# A nanobody against a Dictyoglomus DUF86 protein

The target, a DUF86 domain-containing protein from Dictyoglomus: MIVKDRVKKLEEIINTLEELKNRFSLEDIKRNKITQWALKYGIYLCITGIGEIACGIIDERKLGNAKNYKECIALLGDNNILDKSSVEKLISYINIREMLKRSYIDVDLEKLYLLTEKLDFFKDLISKFKNFV

The starting nanobody: QVQLQESGGGLVQAGGSLRVSCAASGRDFDNYAVAWFRQAPGKEREFLAAMNTIADKEYGDSVRGRFTISRDYAKNSVDLQLDGLRPEDTAVYYCAASLRARIARLAEAYAYWGQGTQVTVSS

In silico complex, binder last:
């Protein structure tokens, strides 16, 4: 899947997370397992999509050698495609994705819900990534 | 449960820089919001900076632009870079942690505290 196609898919994921945030409060989600699954998987897909796009850009533009999503993000920072604040945020989000892989039951729903409050940050990332399609 | 230990305090001349570190032991430090406070003799604890588990940052008004908070996931620490130091920055600097996802500016919101590290700025 080329970077352009991955960016379009990420936009769809972000729109779905925005819909979830607009329809359900954190307290609503705490009471409903189905919405908890939607939140968890939606966040997982969002962060995965970002990682895949980052690594796709690194590969297509020959910006370095990276073994994982964190290294791809760091290389985007080294090449001034992402600022230091964005790199730091994305590294923390990748850690959350790793927790979601290992233990779905123990993940803090409030932390995941806070990520839905960062949709402007994610939309800004998409704009930056589109410069590389 | 987390145990916090500050380090990096010392004596520095006005205009200088210093880096204080908050090292943690215990499980799941990455799940804690972490804040730095300071307390000068005879004064209340003052909020300096905090960083939550999704890397949002907040700074107290008196230190905005001079202090920088960062998290080192590999070392399991949260650091505060102190630049442009002034004699009025002299205080004991405390690291604090909370399981709450949102940043709080009040000391009462933080369940875990280090013992503090002394920062002294000479004129």
């Amino acid at each position: 899947m080329i970077v352009k196609d991955r960016v379009k898919k990420l936009e769809e994921i972000i729109n779905t997370l925005e819909e979830l945030k607009n329809r359900f409060s954190l307290e609503d989600i705490k009471r409903n397992k189905i919405t908890q699954w939607a939140l968890k998987y939606g966040i997982y897909l969002c962060i995965t999509g970002i990682g895949e796009i980052a690594c796709g850009i690194i590969d297509e533009r020959k910006l370095g050698n990276a073994k994982n999503y964190k290294e791809c993000i760091a290389l985007l920072g080294d090449n001034n495609i992402l600022d230091k604040s964005s790199v730091e945020k994305l590294i923390s989000y990748i850690n959350i994705r790793e927790m979601l892989k290992r233990s779905y039951i123990d993940v803090d729903l409030e932390k995941l819900y806070l990520l839905t409050e960062k949709l402007d940050f994610f939309k800004d990332l998409i704009s930056k990534f589109k410069n590389f399609v | 449960q987390v145990q916090l230990q500050e380090s990096g305090g010392g004596l520095v001349q006005a205009g200088g820089s210093l880096r204080v570190s908050c090292a943690a032991s215990g499980r799941d430090f990455d799940n804690y919001a972490v804040a730095w406070f300071r307390q000068a003799p005879g004064k209340e604890r003052e909020f300096l900076a905090a960083m939550n588990t999704i890397a949002d940052k907040e700074y107290g008004d008196s230190v905005r632009g001079r202090f920088t908070i960062s998290r080192d996931y590999a070392k399991n620490s949260v650091d505060l870079q102190l630049d442009g130091l002034r004699p009025e920055d002299t205080a004991v600097y405390y690291c604090a942690a909370s399981l709450r996802a949102r940043i709080a500016r009040l000391a009462e919101a933080y369940a875990y505290w280090g013992q503090g590290t002394q920062v002294t700025v000479s004129s």

The site was a helical surface where the target's hydrophobic Y93, L114 and L115 lay among charged residues such as E88, E110, K111, E117 and K118. The nanobody met it with all three CDR loops and framework residue Y73. Numbering runs sequentially along each chain and follows no antibody scheme.

Every structure and outcome here came from computation, and no affinity was measured. In each round, a script made one swap in the incumbent, the best design up to that point.

## CDR3 and CDR2 around target L114

Round 1 tried R102I, after which the binder was predicted to hold the target less tightly. The binder's R102, in CDR3, had rested its aliphatic stem on target L114 and formed a salt bridge with target E117. Isoleucine offered a hydrophobic surface but no charge, and the variant had no reliable docked pose. The starting design remained the incumbent.

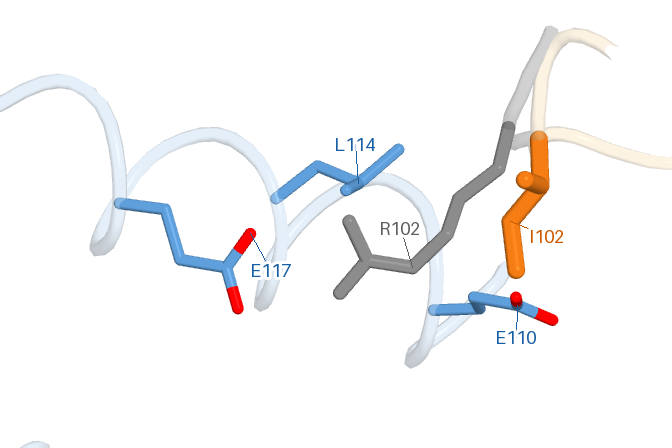
R102I near target E110, L114 and E117, with the old side chain gray, the new one orange and target residues blue. Only one of the repeated predictions is pictured each time, with dashes for its possible hydrogen bonds; only those that persist from model to model count as bonds in the text.

Round 2 made R102F, and the modelled complex was looser than the incumbent's. An aromatic ring could in principle cover L114, but it could not replace the ion pair with E117. Again the binder could not be placed with confidence, which suggested that hydrophobic bulk was not enough here.

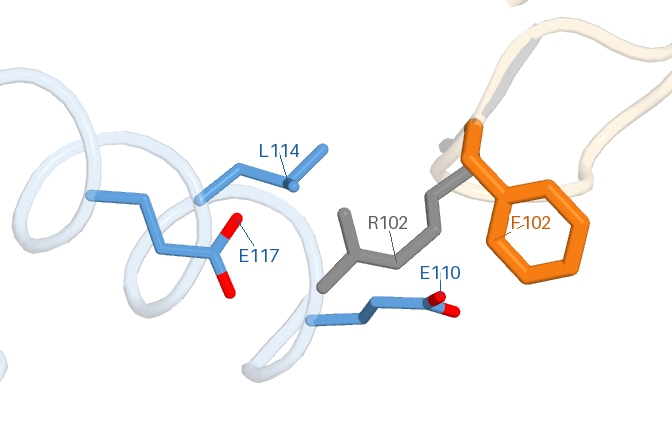
R102F laid onto the earlier design's pose, with target E110, L114 and E117.

In round 3, under I54D, the predicted interaction was strongly disfavoured. The binder's I54, in CDR2, had nestled against target Y93, L114, L115 and K118. No dependable pose emerged for the variant. A carboxylate is costly to strip of water, and placing one among these hydrophobic side chains probably outweighed any attraction to K118.

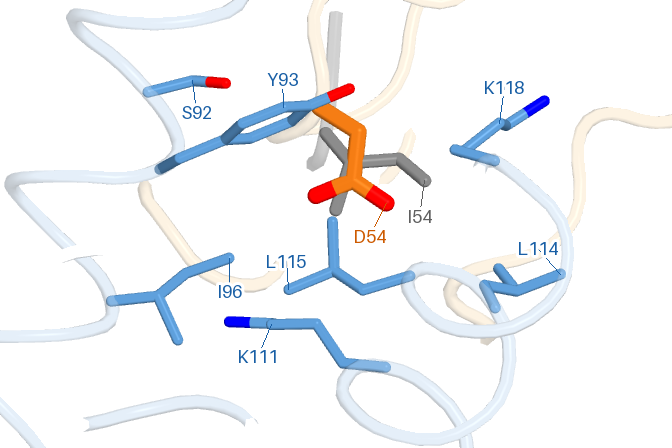
I54D laid onto the earlier design's pose, among target S92, Y93, I96, K111, L114, L115 and K118.

In round 4 the binder took on R102G, and its computed engagement was severely impaired. Glycine left nothing to reach either L114 or E117, and the binding mode became uncertain. The drop was larger than with isoleucine or phenylalanine, perhaps because glycine also gave up nonpolar surface and made the loop more flexible.

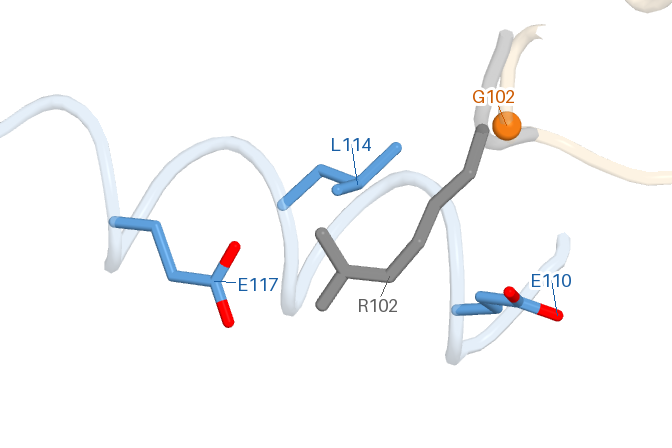
R102G beside target E110, L114 and E117.

## The charged rim

In round 5, the A101R variant's predicted binding roughly paralleled the incumbent's. The binder's A101, in CDR3, had leaned on target E110. Arginine kept that contact, reached L114 and formed a salt bridge with target D108.

Over in CDR2, D56 gained packing against target K118, while I54 lost touch with target Y93 and A55 with target E88. Gains and losses may have cancelled, and an exposed salt bridge often adds little because water already satisfies both charges. Alanine stayed.

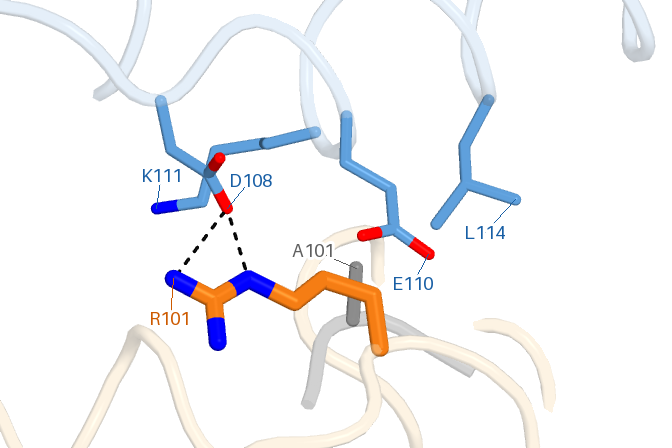
A101R with target D108, E110, K111 and L114.

Round 6 tested D56S, and next to the incumbent it was predicted to bind far worse. The binder's D56, in CDR2, had formed a salt bridge with target K118. Serine is shorter and neutral, and the variant yielded no trustworthy pose. This ion pair may have mattered so much because it secured the same lysine that I54 lay against.

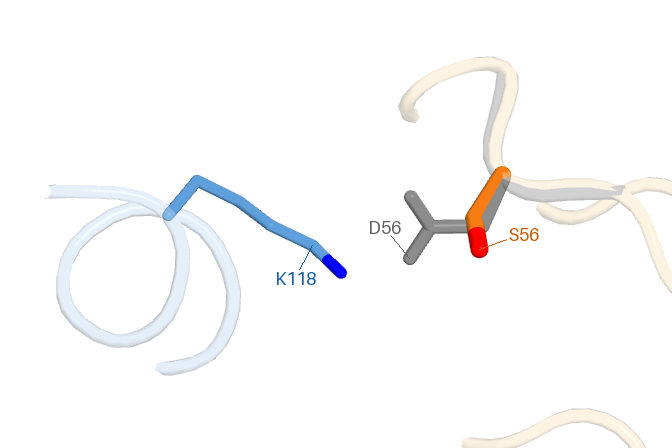
D56S laid onto the earlier design's pose, with target K118.

## CDR2 and the near side of CDR3

Following N52H in round 7, the binder was expected to bind much less tightly. Its N52, in CDR2, had only grazed target L114, yet the histidine variant could not be docked confidently. So light a contact did not explain the loss. The ring may have crowded the interface, or asparagine may have been supporting the loop's shape.

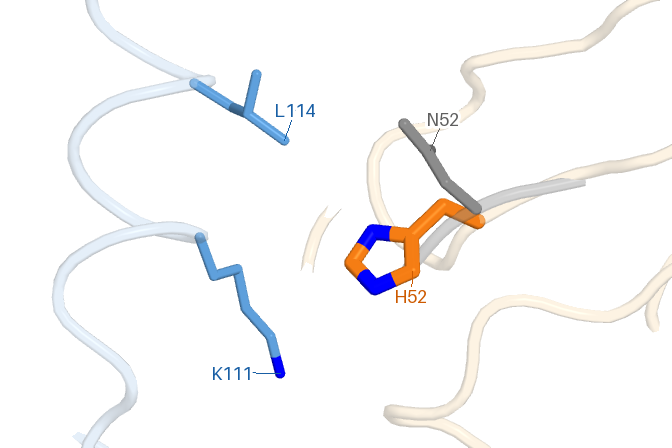
N52H laid onto the earlier design's pose, near target K111 and L114.

Round 8 made L99N, and the modelled complex was tighter than the incumbent's. The binder's L99, in CDR3, had just brushed target D108, and asparagine made no consistent contact with the target. The contacts therefore left the gain unexplained, though a polar residue may have suited this spot or the loop's conformation better. The L99N design became the incumbent.

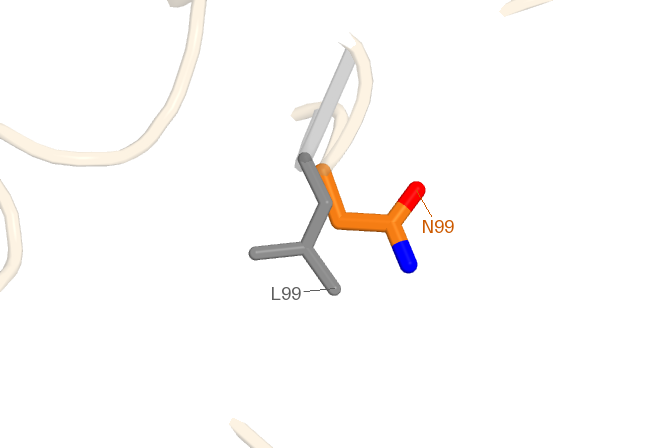
L99N, with no target residue close enough to be drawn.

In round 9, under I54K, the computed interaction was heavily disfavoured. In the new incumbent, binder I54 sat against target L114, L115 and K118. Lysine brought a positive charge toward two leucines and another lysine, and no credible pose resulted. With aspartate also faring badly, the patch appeared to resist charge of either sign.

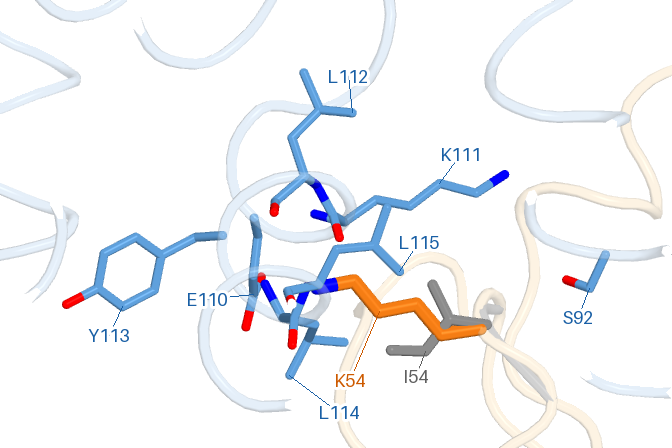
I54K laid onto the earlier design's pose, with target residues including S92, K111, L114 and L115.

When the binder took on I54P in round 10, its predicted engagement was badly impaired. Proline is nonpolar, but its compact ring could hardly span L114, L115 and K118 as isoleucine had, and it constrains the backbone. The pose was again uncertain. Together, the three swaps suggested that this position needed hydrophobic reach and a suitable shape.

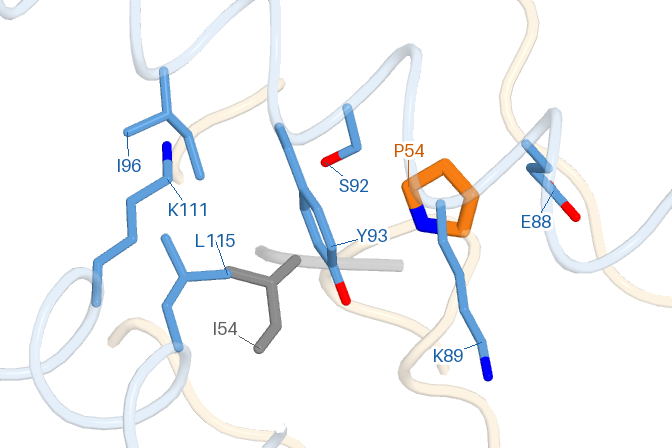
I54P laid onto the earlier design's pose, with target residues including S92, Y93, I96 and L115.

## The loops around target K111 and L114

In round 11, the N31Y variant's predicted binding far outperformed the incumbent's. The binder's N31, in CDR1, had offered only a hydrogen bond to target K111. Tyrosine packed against target I96 and M99 and hydrogen-bonded to the backbone of target N95, while its own backbone bonded to K111.

Elsewhere, the backbone of binder I54 gained a hydrogen bond to target S92, and binder A101 settled against K111. The ring seemed to cover a hydrophobic patch that asparagine had left unused. N31Y joined L99N in the incumbent.

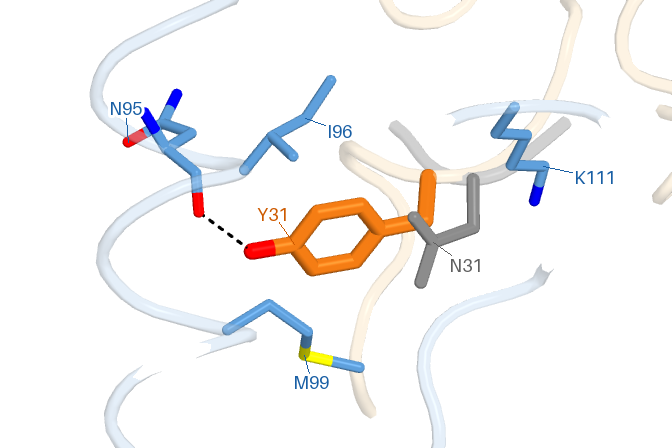
N31Y with target N95, I96, M99 and K111.

Round 12 tried R102P, which next to the incumbent was predicted to bind far worse. Proline could not reproduce arginine's packing on target L114 or its salt bridge to E117, and it may have distorted CDR3. The variant had no convincing pose. Every replacement tried here had removed the positive charge and lost ground, which pointed to the E117 pairing as important.

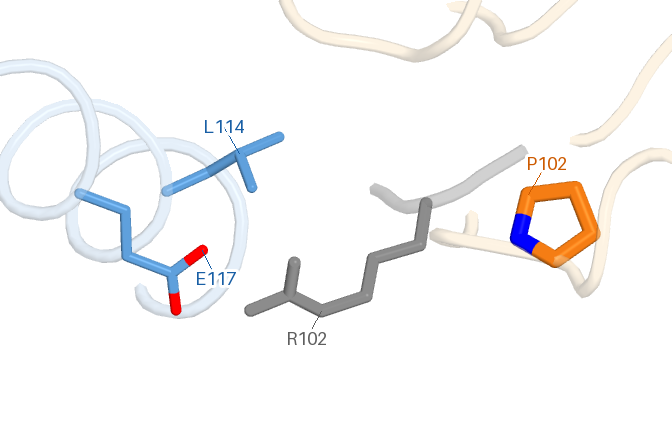
R102P laid onto the earlier design's pose, with target L114 and E117.

Following Y31R in round 13, the binder was expected to grip the target much less tightly. Arginine hydrogen-bonded to the backbone of target D106 but gave up tyrosine's contacts with N95, I96, M99 and K111. The bond from binder I54 to target S92 also disappeared. Size alone was apparently insufficient, since a flexible, charged side chain did not cover the patch as the ring had.

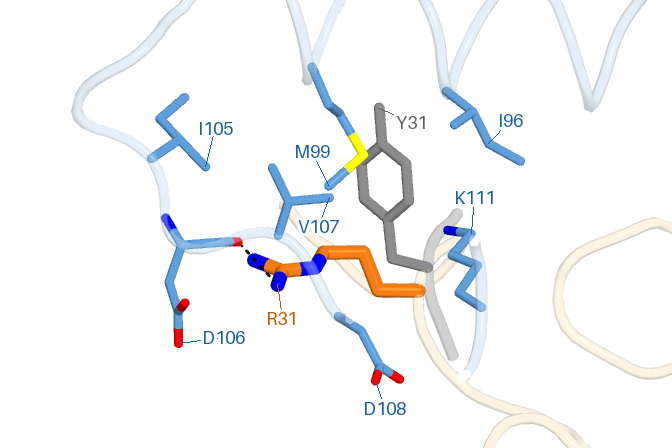
Y31R with target residues including I96, M99, D106 and K111.

Round 14 made Y31F, and the modelled complex was about as tight as the incumbent's. Phenylalanine lacked the hydroxyl and lost the hydrogen bond to target N95, but it packed against N95, I96 and M99 and kept the backbone bond to K111. The backbone of binder N99 also gained a bond to K111. The ring thus seemed to supply most of tyrosine's benefit. The incumbent kept Y31.

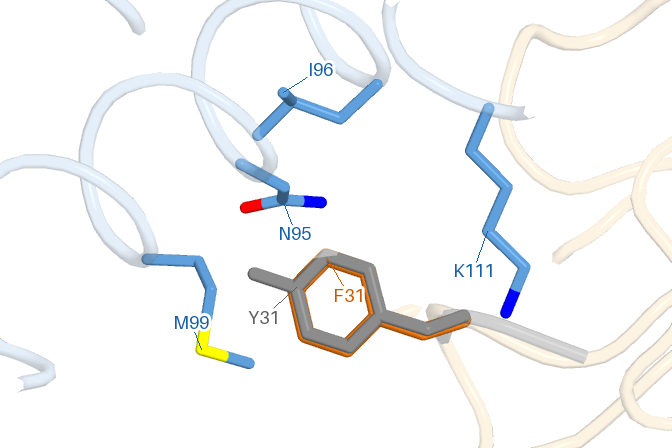
Y31F with target N95, I96, M99 and K111.

In round 15, under T53F, the predicted interaction was favoured. The binder's T53, in CDR2, had touched only target K111. Phenylalanine retained that contact and extended to target I96 and L114. The ring probably buried more nonpolar surface, including the lysine's aliphatic stem, and linked the patches used by Y31 and I54. T53F was carried forward.

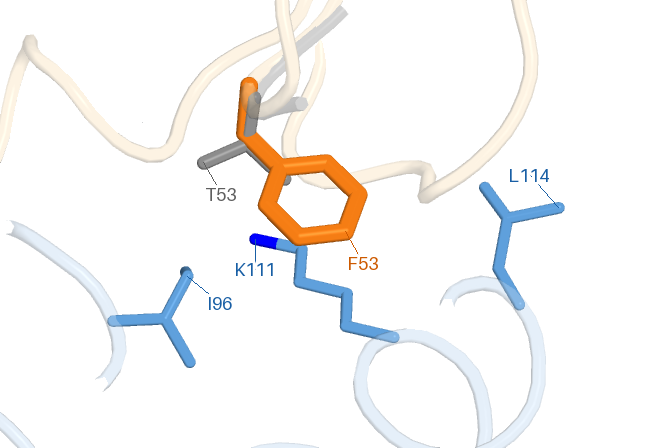
T53F with target I96, K111 and L114.

In round 16 the binder took on R100H, and its computed engagement was essentially preserved. The binder's R100, in CDR3, had made only glancing contact with target K111, and histidine did the same. Neither side chain appeared to contribute much to the interface, and arginine stayed.

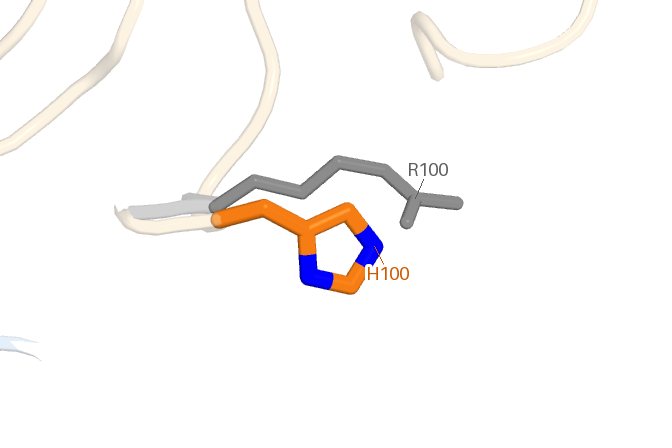
R100H, with no target residue near enough to be drawn.

## What this target wants from a binder

The best design carried N31Y, T53F and L99N, and was predicted to bind far better than the starting nanobody, with a confidently modelled interface.

Its sequence: QVQLQESGGGLVQAGGSLRVSCAASGRDFDYYAVAWFRQAPGKEREFLAAMNFIADKEYGDSVRGRFTISRDYAKNSVDLQLDGLRPEDTAVYYCAASNRARIARLAEAYAYWGQGTQVTVSS

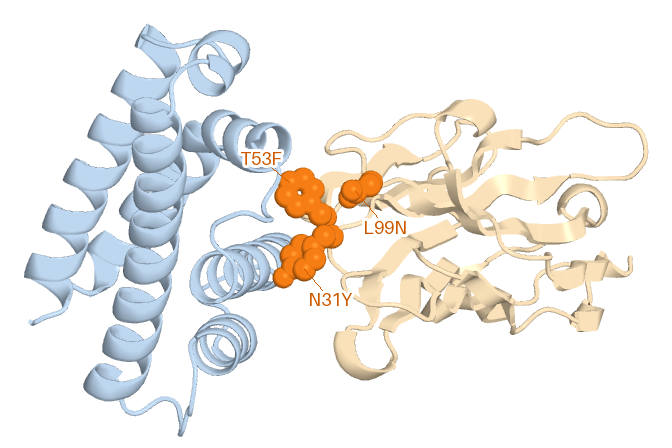
The whole final complex, with the target pale blue, the binder pale orange and side chains that differ from the start as orange spheres.

The predictions favoured a hydrophobic centre built from three binder positions. Position 31 needed an aromatic ring near target N95 and M99, with tyrosine and phenylalanine about equal. Position 53 gained from phenylalanine across target I96, K111 and L114. Position 54 did best as isoleucine against target Y93, L114, L115 and K118.

Around that centre, the models favoured keeping two ion pairs: binder D56 with target K118, and binder R102 with target E117. Binder K57 also paired with target E88, but was never varied. Asparagine was preferred to leucine at binder position 99 and hydrogen-bonded to target K111 in the final model, although that bond was not evident when the swap was first made. R100H and A101R were tolerated without predicted benefit.

The predictions argued against charge or proline at binder position 54, arginine at 31, histidine at 52, and neutral replacements for D56 or R102. They favoured covering the target's nonpolar surface with aromatic rings while keeping its charged rim paired.